Biochemist: A phenylalanine sits on an exposed strand of our target, a CYTH domain-containing protein from Chloroflexota. How does the minibinder meet it?

The target sequence is MISHVSQVAAKRKISLRNERVKVIGRFHEQGSVLRGDAEGFCDGFEVEIQVESEEAPEKIADLIRLARQMCFTEKALAGSTPIDVRQTLNQQPLDLSVPGS

The 83-residue starting binder is PRRRQVEVDEIREGNGPIRYIIRIIDLNDPRRQLVFRAVAKEEAPDPAPIMLILADYVSRGYLIERVEIRNGRPVVKARRANQ

Predicted starting complex, target first:
């Protein structure tokens, strides 16, 4: 994230200082493997972006929006991104769509 | 439920290299947290992938012992918590 912030700042000739980006993930788990109901959960993510600058706040806000817009990894965290899963058993495709699961 | 928080704080101070402060927190007992520091000597990876890699280790019951950034990638030393 800092790299995208710095790239946009340089392109727009905006001076930034003391850039910091914190990413937080929260998770929990419950259930039992033996009962077959063990489950992991992602409870959410937070991103905190800190910068210092003498530029107008509107210019900094636009800079940060563009840096976030360019960020593949933040987009992956935010989204309903499809996940295509395939599995094999003994080198043969295994179908998990059997009834009762 | 076991509630855990993984934090990756990416920091640029002055003209130095980007460094990371990483925290793994048991939300049921927040005073019991692990803190790791790393420095990106060359390319600095985004903190989100680092957070996800560490969350994966935690979800598998590992105790993380060290985190480094080498060649733009996180390198994690961990052991099974049930040793």
């Amino acid at each position: 994230m800092i790299s995208h912030v710095s790239q946009v700042a340089a392109k727009r000739k905006i001076s930034l200082r003391n850039e910091r980006v914190k990413v937080i993930g929260r998770f929990h788990e419950q259930g039992s493997v033996l009962r077959g109901d063990a489950e992991g959960f992602c409870d959410g993510f937070e991103v905190e972006i800190q910068v210092e600058s003498e530029e107008a706040p509107e210019k900094i806000a636009d800079l940060i929006r563009l840096a976030r817009q360019m960020c593949f990894t933040e987009k992956a965290l935010a989204g309903s991104t499809p996940i295509d899963v395939r599995q094999t058993l003994n080198q043969q495709p295994l179908d998990l769509s059997v009834p009762g699961s | 439920p076991r509630r855990r928080q993984v934090e990756v704080d990416e920091i640029r101070e002055g003209n130095g290299p980007i460094r990371y402060i990483i925290r793994i927190i048991d939300l049921n007992d927040p005073r019991r947290q692990l803190v790791f520091r790393a420095v990106a000597k060359e390319e600095a990876p985004d903190p989100a992938p680092i957070m996800l890699i560490l969350a994966d280790y935690v979800s598998r019951g590992y105790l993380i012992e060290r985190v480094e950034i080498r060649n733009g990638r996180p390198v994690v030393k961990a052991r099974r918590a049930n040793q």

Structural biologist: That is target F27. The binder's first strand pairs with the target's backbone from E19 to E29, while its helix covers target V23, F27, F45 and L77. All structures and binding effects here are computed, with nothing measured experimentally. Each design is compared with the baseline, the best one so far.

Biochemist: Does M51R make the binder stick better?

Structural biologist: No, predicted binding is far worse. M51, on the binder's helix, rests against target V23, G25, F27 and F45, and with arginine no reliable bound arrangement emerges. Its long, positively charged side chain probably fits this largely nonpolar patch poorly.

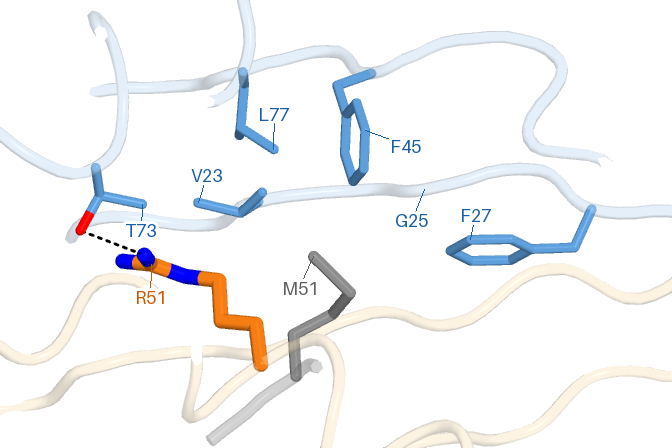
M51R near target V23, G25, F27 and F45, with the old side chain gray, the new one orange and target residues blue. These views use one predicted model apiece and draw its polar contacts as dashes; the text counts only contacts that most of the models share.

Biochemist: If we introduce V6S and I11E, should we expect improvement?

Structural biologist: No, expect a steep decline. In the binder's first strand, V6 pairs with the backbone of target G25, and I11 lies against target R20. The variant cannot be placed with confidence. Losing two strand-favoring side chains may destabilize the pairing, though their effects are not separated.

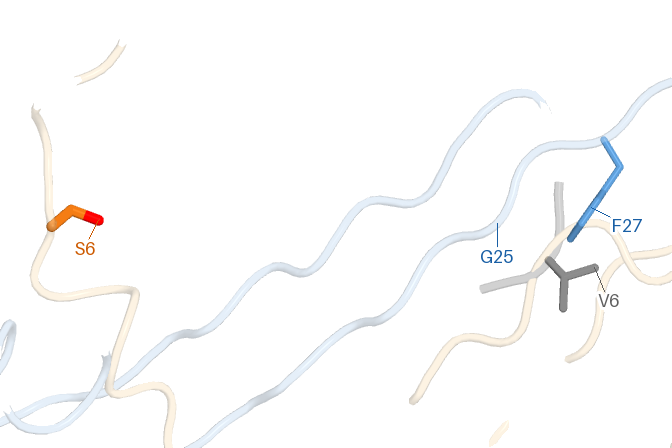
V6S near target G25 and F27, with the variant laid onto the earlier design's pose.

Biochemist: What is the expected outcome of I18W with D46I?

Structural biologist: Binding is likely impaired. Both are binder loop positions, and 18 touches target I2 either way. Isoleucine at 46 still meets target T73 but loses aspartate's hydrogen bonds to it and to the target M1 backbone. Binder E10 and R12 also lose contacts, so either mutation may disturb the fit around the target's N-terminus.

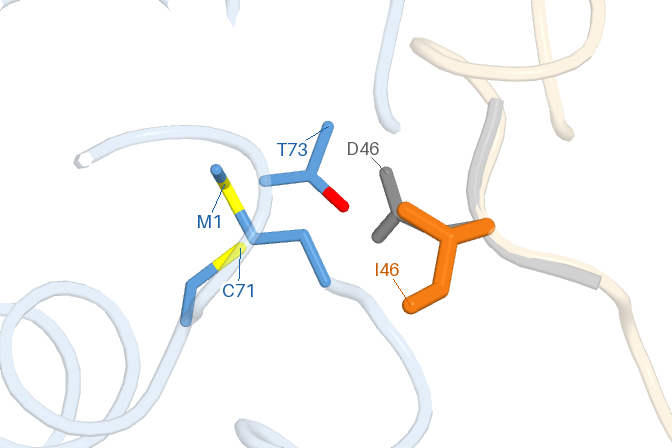
D46I near target M1, C71 and T73.

Biochemist: Is binding diminished with A48M?

Structural biologist: No, it is predicted to be enhanced. Alanine on the binder's helix reaches only target L77, whereas methionine also reaches T73 and E74. The extra packing seems to outweigh binder D46 losing its hold on target T73. A48M joins the baseline.

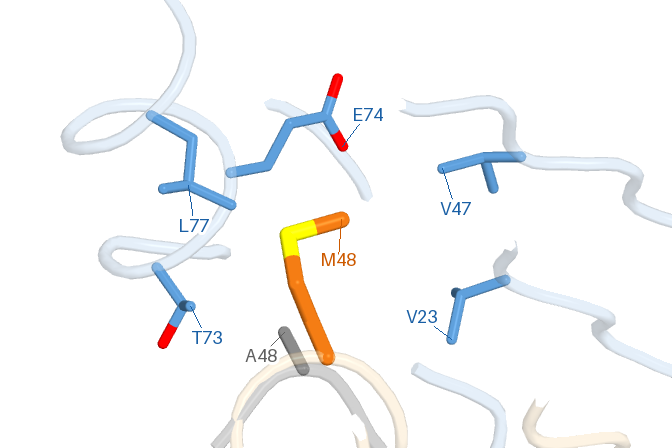
A48M near target T73, E74 and L77.

Biochemist: Would D9Y be a gain or a loss?

Structural biologist: Neither, by prediction. D9 on the binder's strand forms a salt bridge with target R20. Tyrosine gives that up and lies along target R20, V21 and K22, while binder E13 takes over the bridge, perhaps evening things out. The baseline keeps D9.

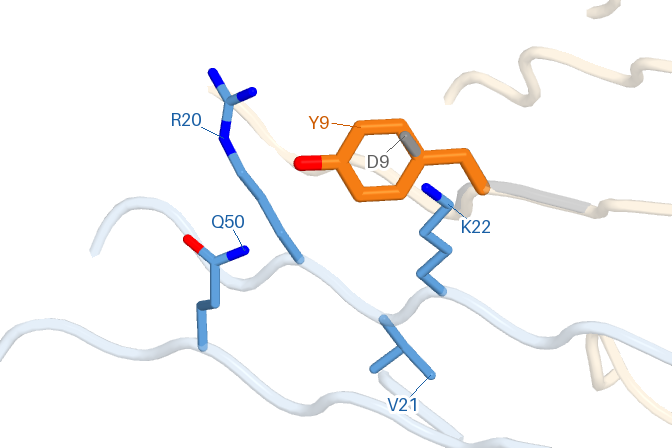
D9Y near target R20, V21 and K22.

Biochemist: Do G14A and M48A together tighten binding?

Structural biologist: No, they weaken it in the model. Binder loop position 14 only grazes target N18 either way. Alanine at 48 retains target L77 but gives up T73 and E74. This reverses the earlier favorable mutation, making it the likelier cause, and M48 stays.

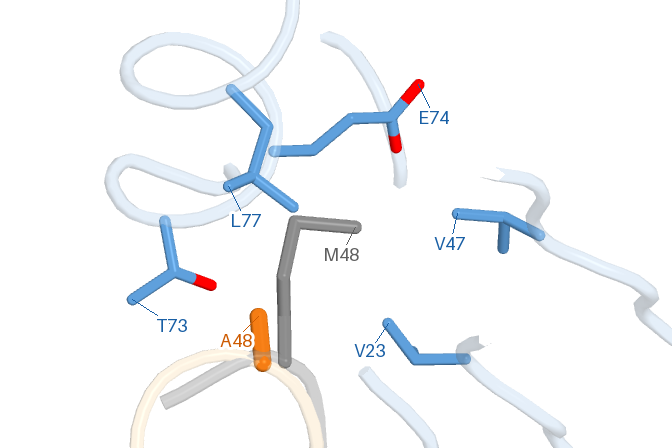
M48A near target T73, E74 and L77.

Biochemist: Should we expect improvement from L34R with M48L?

Structural biologist: No, expect no meaningful change. Position 34, on the binder's third strand, has no lasting target contact in either form. Leucine at 48 keeps target T73 and E74 and trades L77 for V23, apparently a comparable piece of nonpolar packing. Neither mutation is kept.

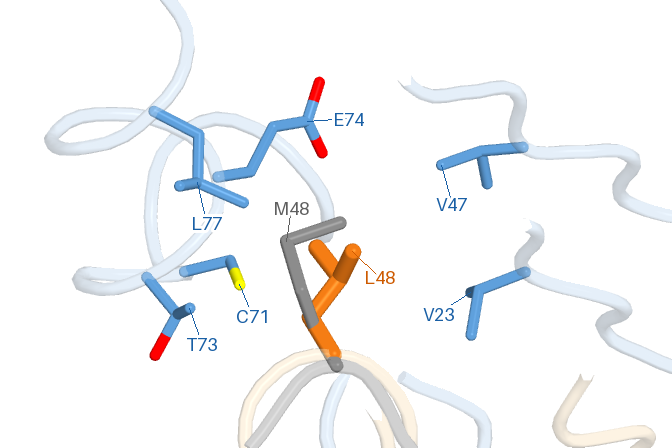
M48L near target V23, T73, E74 and L77.

Biochemist: How does R4F with P49D compare with the baseline?

Structural biologist: Predicted binding improves, and both carry forward. Binder strand position 4 keeps its backbone bond to target F27, and phenylalanine now packs against that aromatic residue too. In the binder's helix, D49 hydrogen-bonds to target T73, which proline only touches. Either mutation could supply the gain.

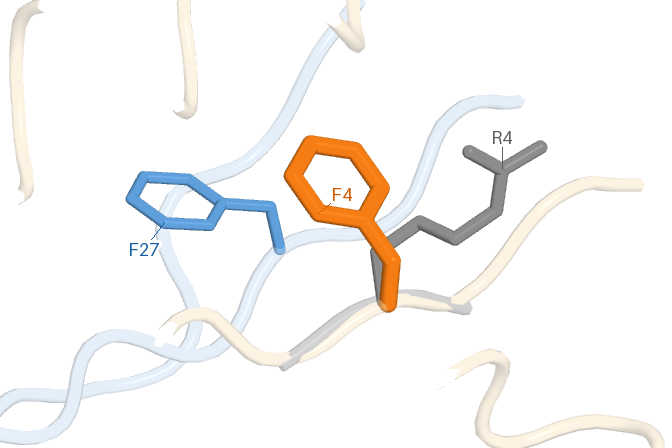
R4F near target F27.

Biochemist: Does E43P diminish binding?

Structural biologist: No, computed binding is about the same. Neither residue at this binder loop position steadily engages the target. Elsewhere, binder D49 gains packing with target T73, and binder R12 loses its salt bridge to target E19. E43 stays.

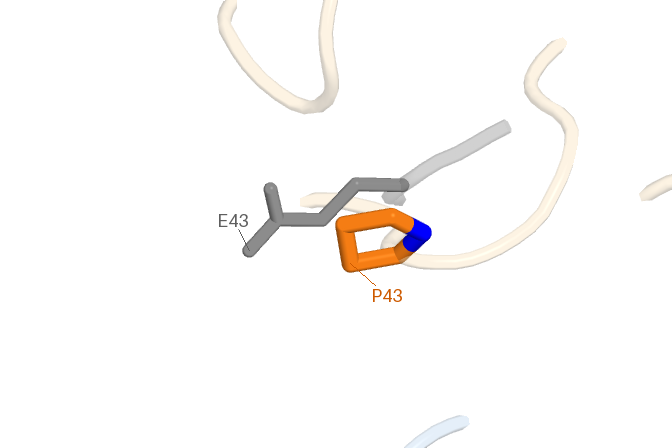
E43P, with no target residue close enough to be drawn.

Biochemist: Is Q5E a gain or a loss?

Structural biologist: Neither is predicted. Both side chains lie against target I24 and R26 from the binder's strand, and glutamate turns a hydrogen bond with R26 into a salt bridge. The cost of drawing a charge away from water may cancel the attraction. Q5 stays.

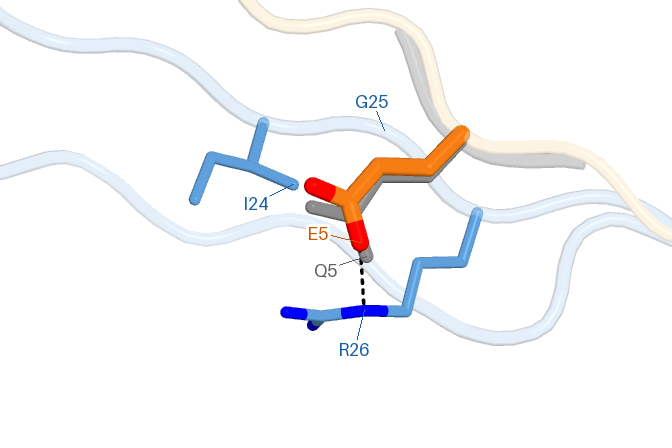
Q5E near target I24, G25 and R26.

Biochemist: Does the binder stick better with F4W and R73V?

Structural biologist: No, modelled binding stays roughly level. Tryptophan preserves the backbone bond and packing with target F27 and extends to H28 and E29. Binder position 73, on the fifth strand, makes no consistent target contact either way. The broader coverage brings no evident benefit in this pair, and the baseline stands.

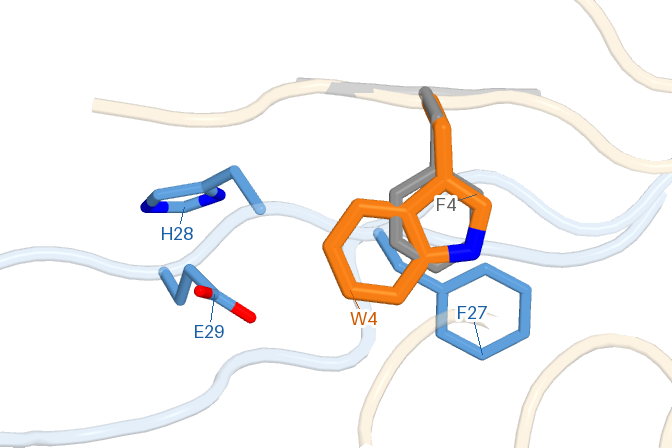
F4W near target F27, H28 and E29.

Biochemist: If we introduce M48L alone, should the binder improve?

Structural biologist: No, expect much the same binding. Leucine retains target V23, T73 and E74 while losing L77. With no accompanying mutation, this suggests that either sizeable nonpolar side chain suits this spot on the binder's helix. The baseline retains methionine.

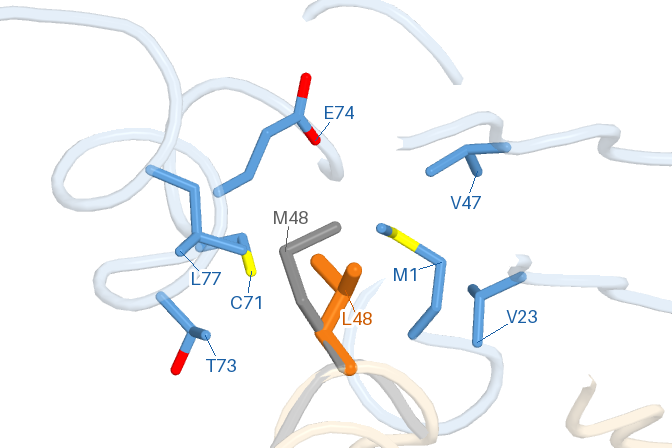
M48L near target M1, V23, T73, E74 and L77.

Biochemist: What is the expected outcome of M51V with E65K?

Structural biologist: Binding is likely improved, and both enter the baseline. Valine keeps target V23, F27 and F45 but no longer touches G25, while binder E10 gains a hydrogen bond to the target M1 backbone. A compact side chain may let the helix settle better. Binder position 65, on the fourth strand, has no steady target contact, but its charge reversal could still contribute.

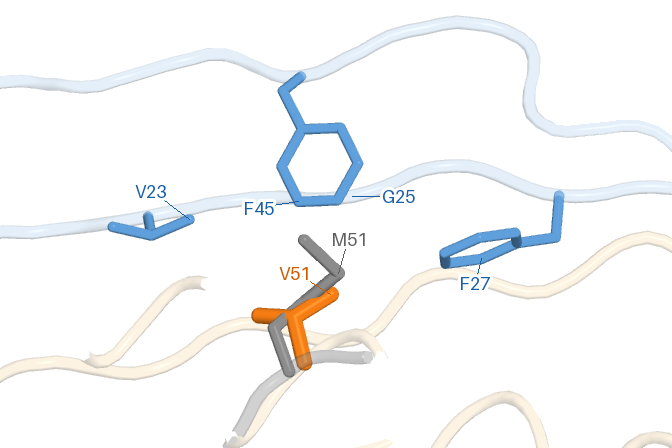
M51V near target V23, G25, F27 and F45.

Biochemist: Is binding diminished with P47V?

Structural biologist: Yes, the prediction is weaker. P47 begins the binder's helix and touches target M1 and V23; valine keeps only V23. Binder D46 also loses its bond to target M1, and binder M48 loses target V23 and F45. Proline's rigid ring may position both neighbors, and it stays.

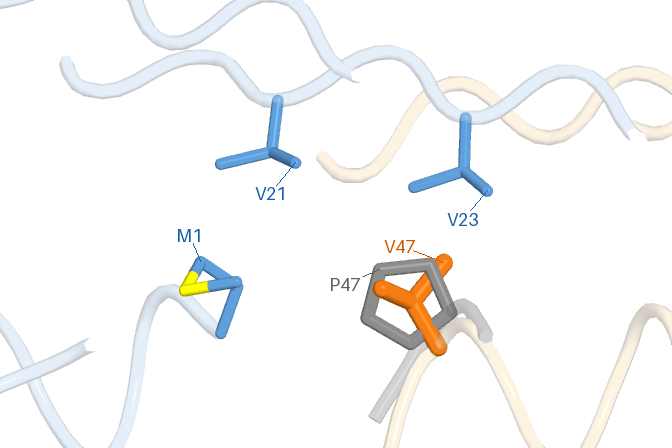
P47V near target M1, V21 and V23.

Biochemist: Would D9W with V51E be a gain or a loss?

Structural biologist: Neither, as computed. Tryptophan on the binder's strand touches target R20 as well as K22. Glutamate at 51 keeps target V23 and F45, loses F27, and hydrogen-bonds to the G25 backbone. That bond may make a charge tolerable here, or tryptophan may offset a penalty. Neither is carried forward.

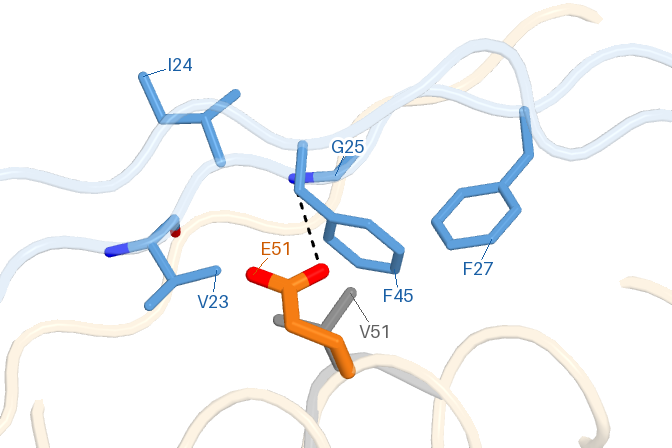
V51E near target V23, G25, F27 and F45.

Biochemist: Do D49N and L52V strengthen binding?

Structural biologist: No, predicted binding worsens. Both binder helix positions keep their target partners, T73 for 49, and F45 and L77 for 52, so those contacts do not explain it. Elsewhere, binder E10 loses its bond to target M1, and binder M48 trades target F45 for L77. Lost charge or shorter reach might matter.

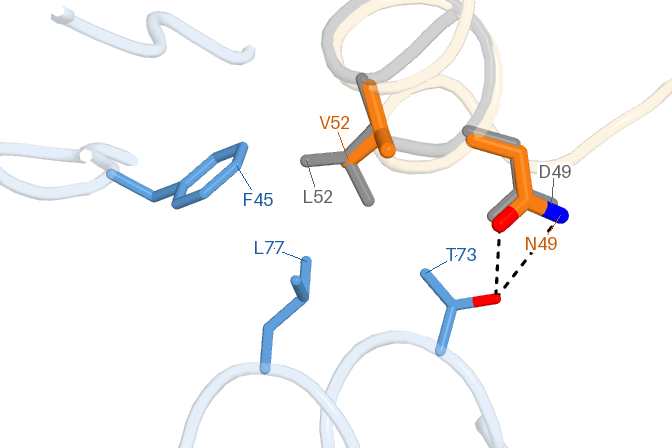
L52V and D49N near target F45, T73 and L77.

Biochemist: With V8S and E10D, should we expect improvement?

Structural biologist: No, expect a decline. These binder strand positions keep their backbone pairing with target V23 and V21, respectively. However, D10 lacks glutamate's hydrogen bonds to the backbone of target M1 and I2, plausibly because it is one carbon shorter. Serine also favors strands less than valine, so either mutation may be responsible.

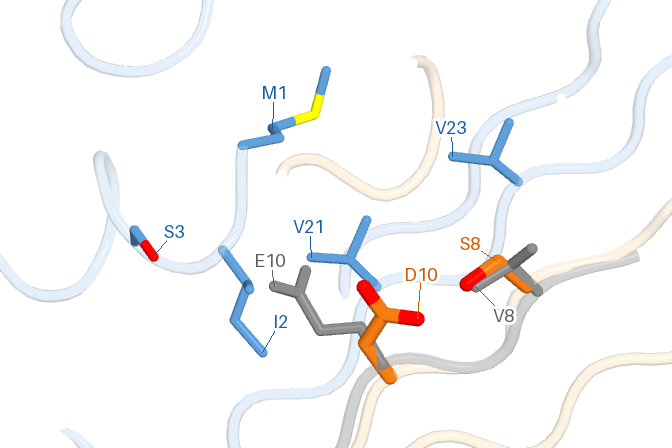
E10D and V8S near target M1, I2, V21 and V23.

Biochemist: Which design ranks best overall?

Structural biologist: The one carrying R4F, A48M, P49D, M51V and E65K. It is predicted to bind far better than the start, with a confidently modelled interface.

Its sequence is PRRFQVEVDEIREGNGPIRYIIRIIDLNDPRRQLVFRAVAKEEAPDPMDIVLILADYVSRGYLIKRVEIRNGRPVVKARRANQ

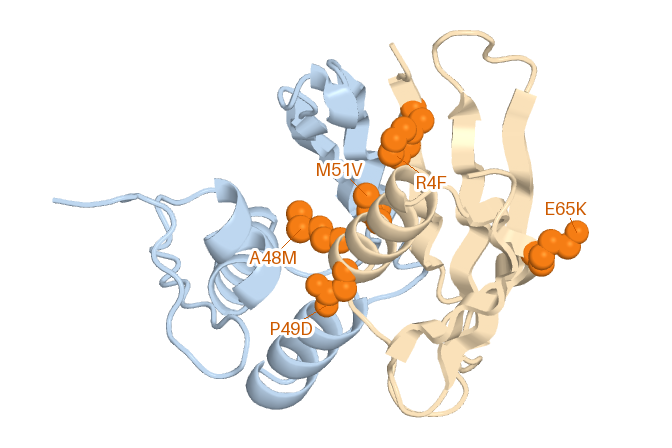
The whole final complex, with the target pale blue, the binder pale orange and side chains that differ from the start as orange spheres.

Biochemist: So what does this target want from a binder?

Structural biologist: The predictions favor a paired strand with a helix packed alongside. Binder positions 2, 4, 6, 8, 10 and 12 bond backbone to backbone with target E29, F27, G25, V23, V21 and E19. The better designs have an aromatic residue at 4 against target F27, strand-favoring residues at 6, 8 and 11, and glutamate at 10 reaching the target's N-terminus.

Around the binder's helix, they favor proline at 47, methionine or leucine at 48, and compact valine at 51 with leucine at 52, covering the target's nonpolar patch. Aspartates at 46 and 49 supply hydrogen bonds to target M1 and T73. Several of these preferences rest on paired mutations and are less certain.

They argue against arginine at binder position 51, valine at 47 and alanine at 48, and against the pairs that put serine in the strand, replace I18 and D46, or alter D49 while shortening L52. A new salt bridge at 5 or a larger ring at 9 offers no clear predicted gain, so extra contact alone is a poor guide.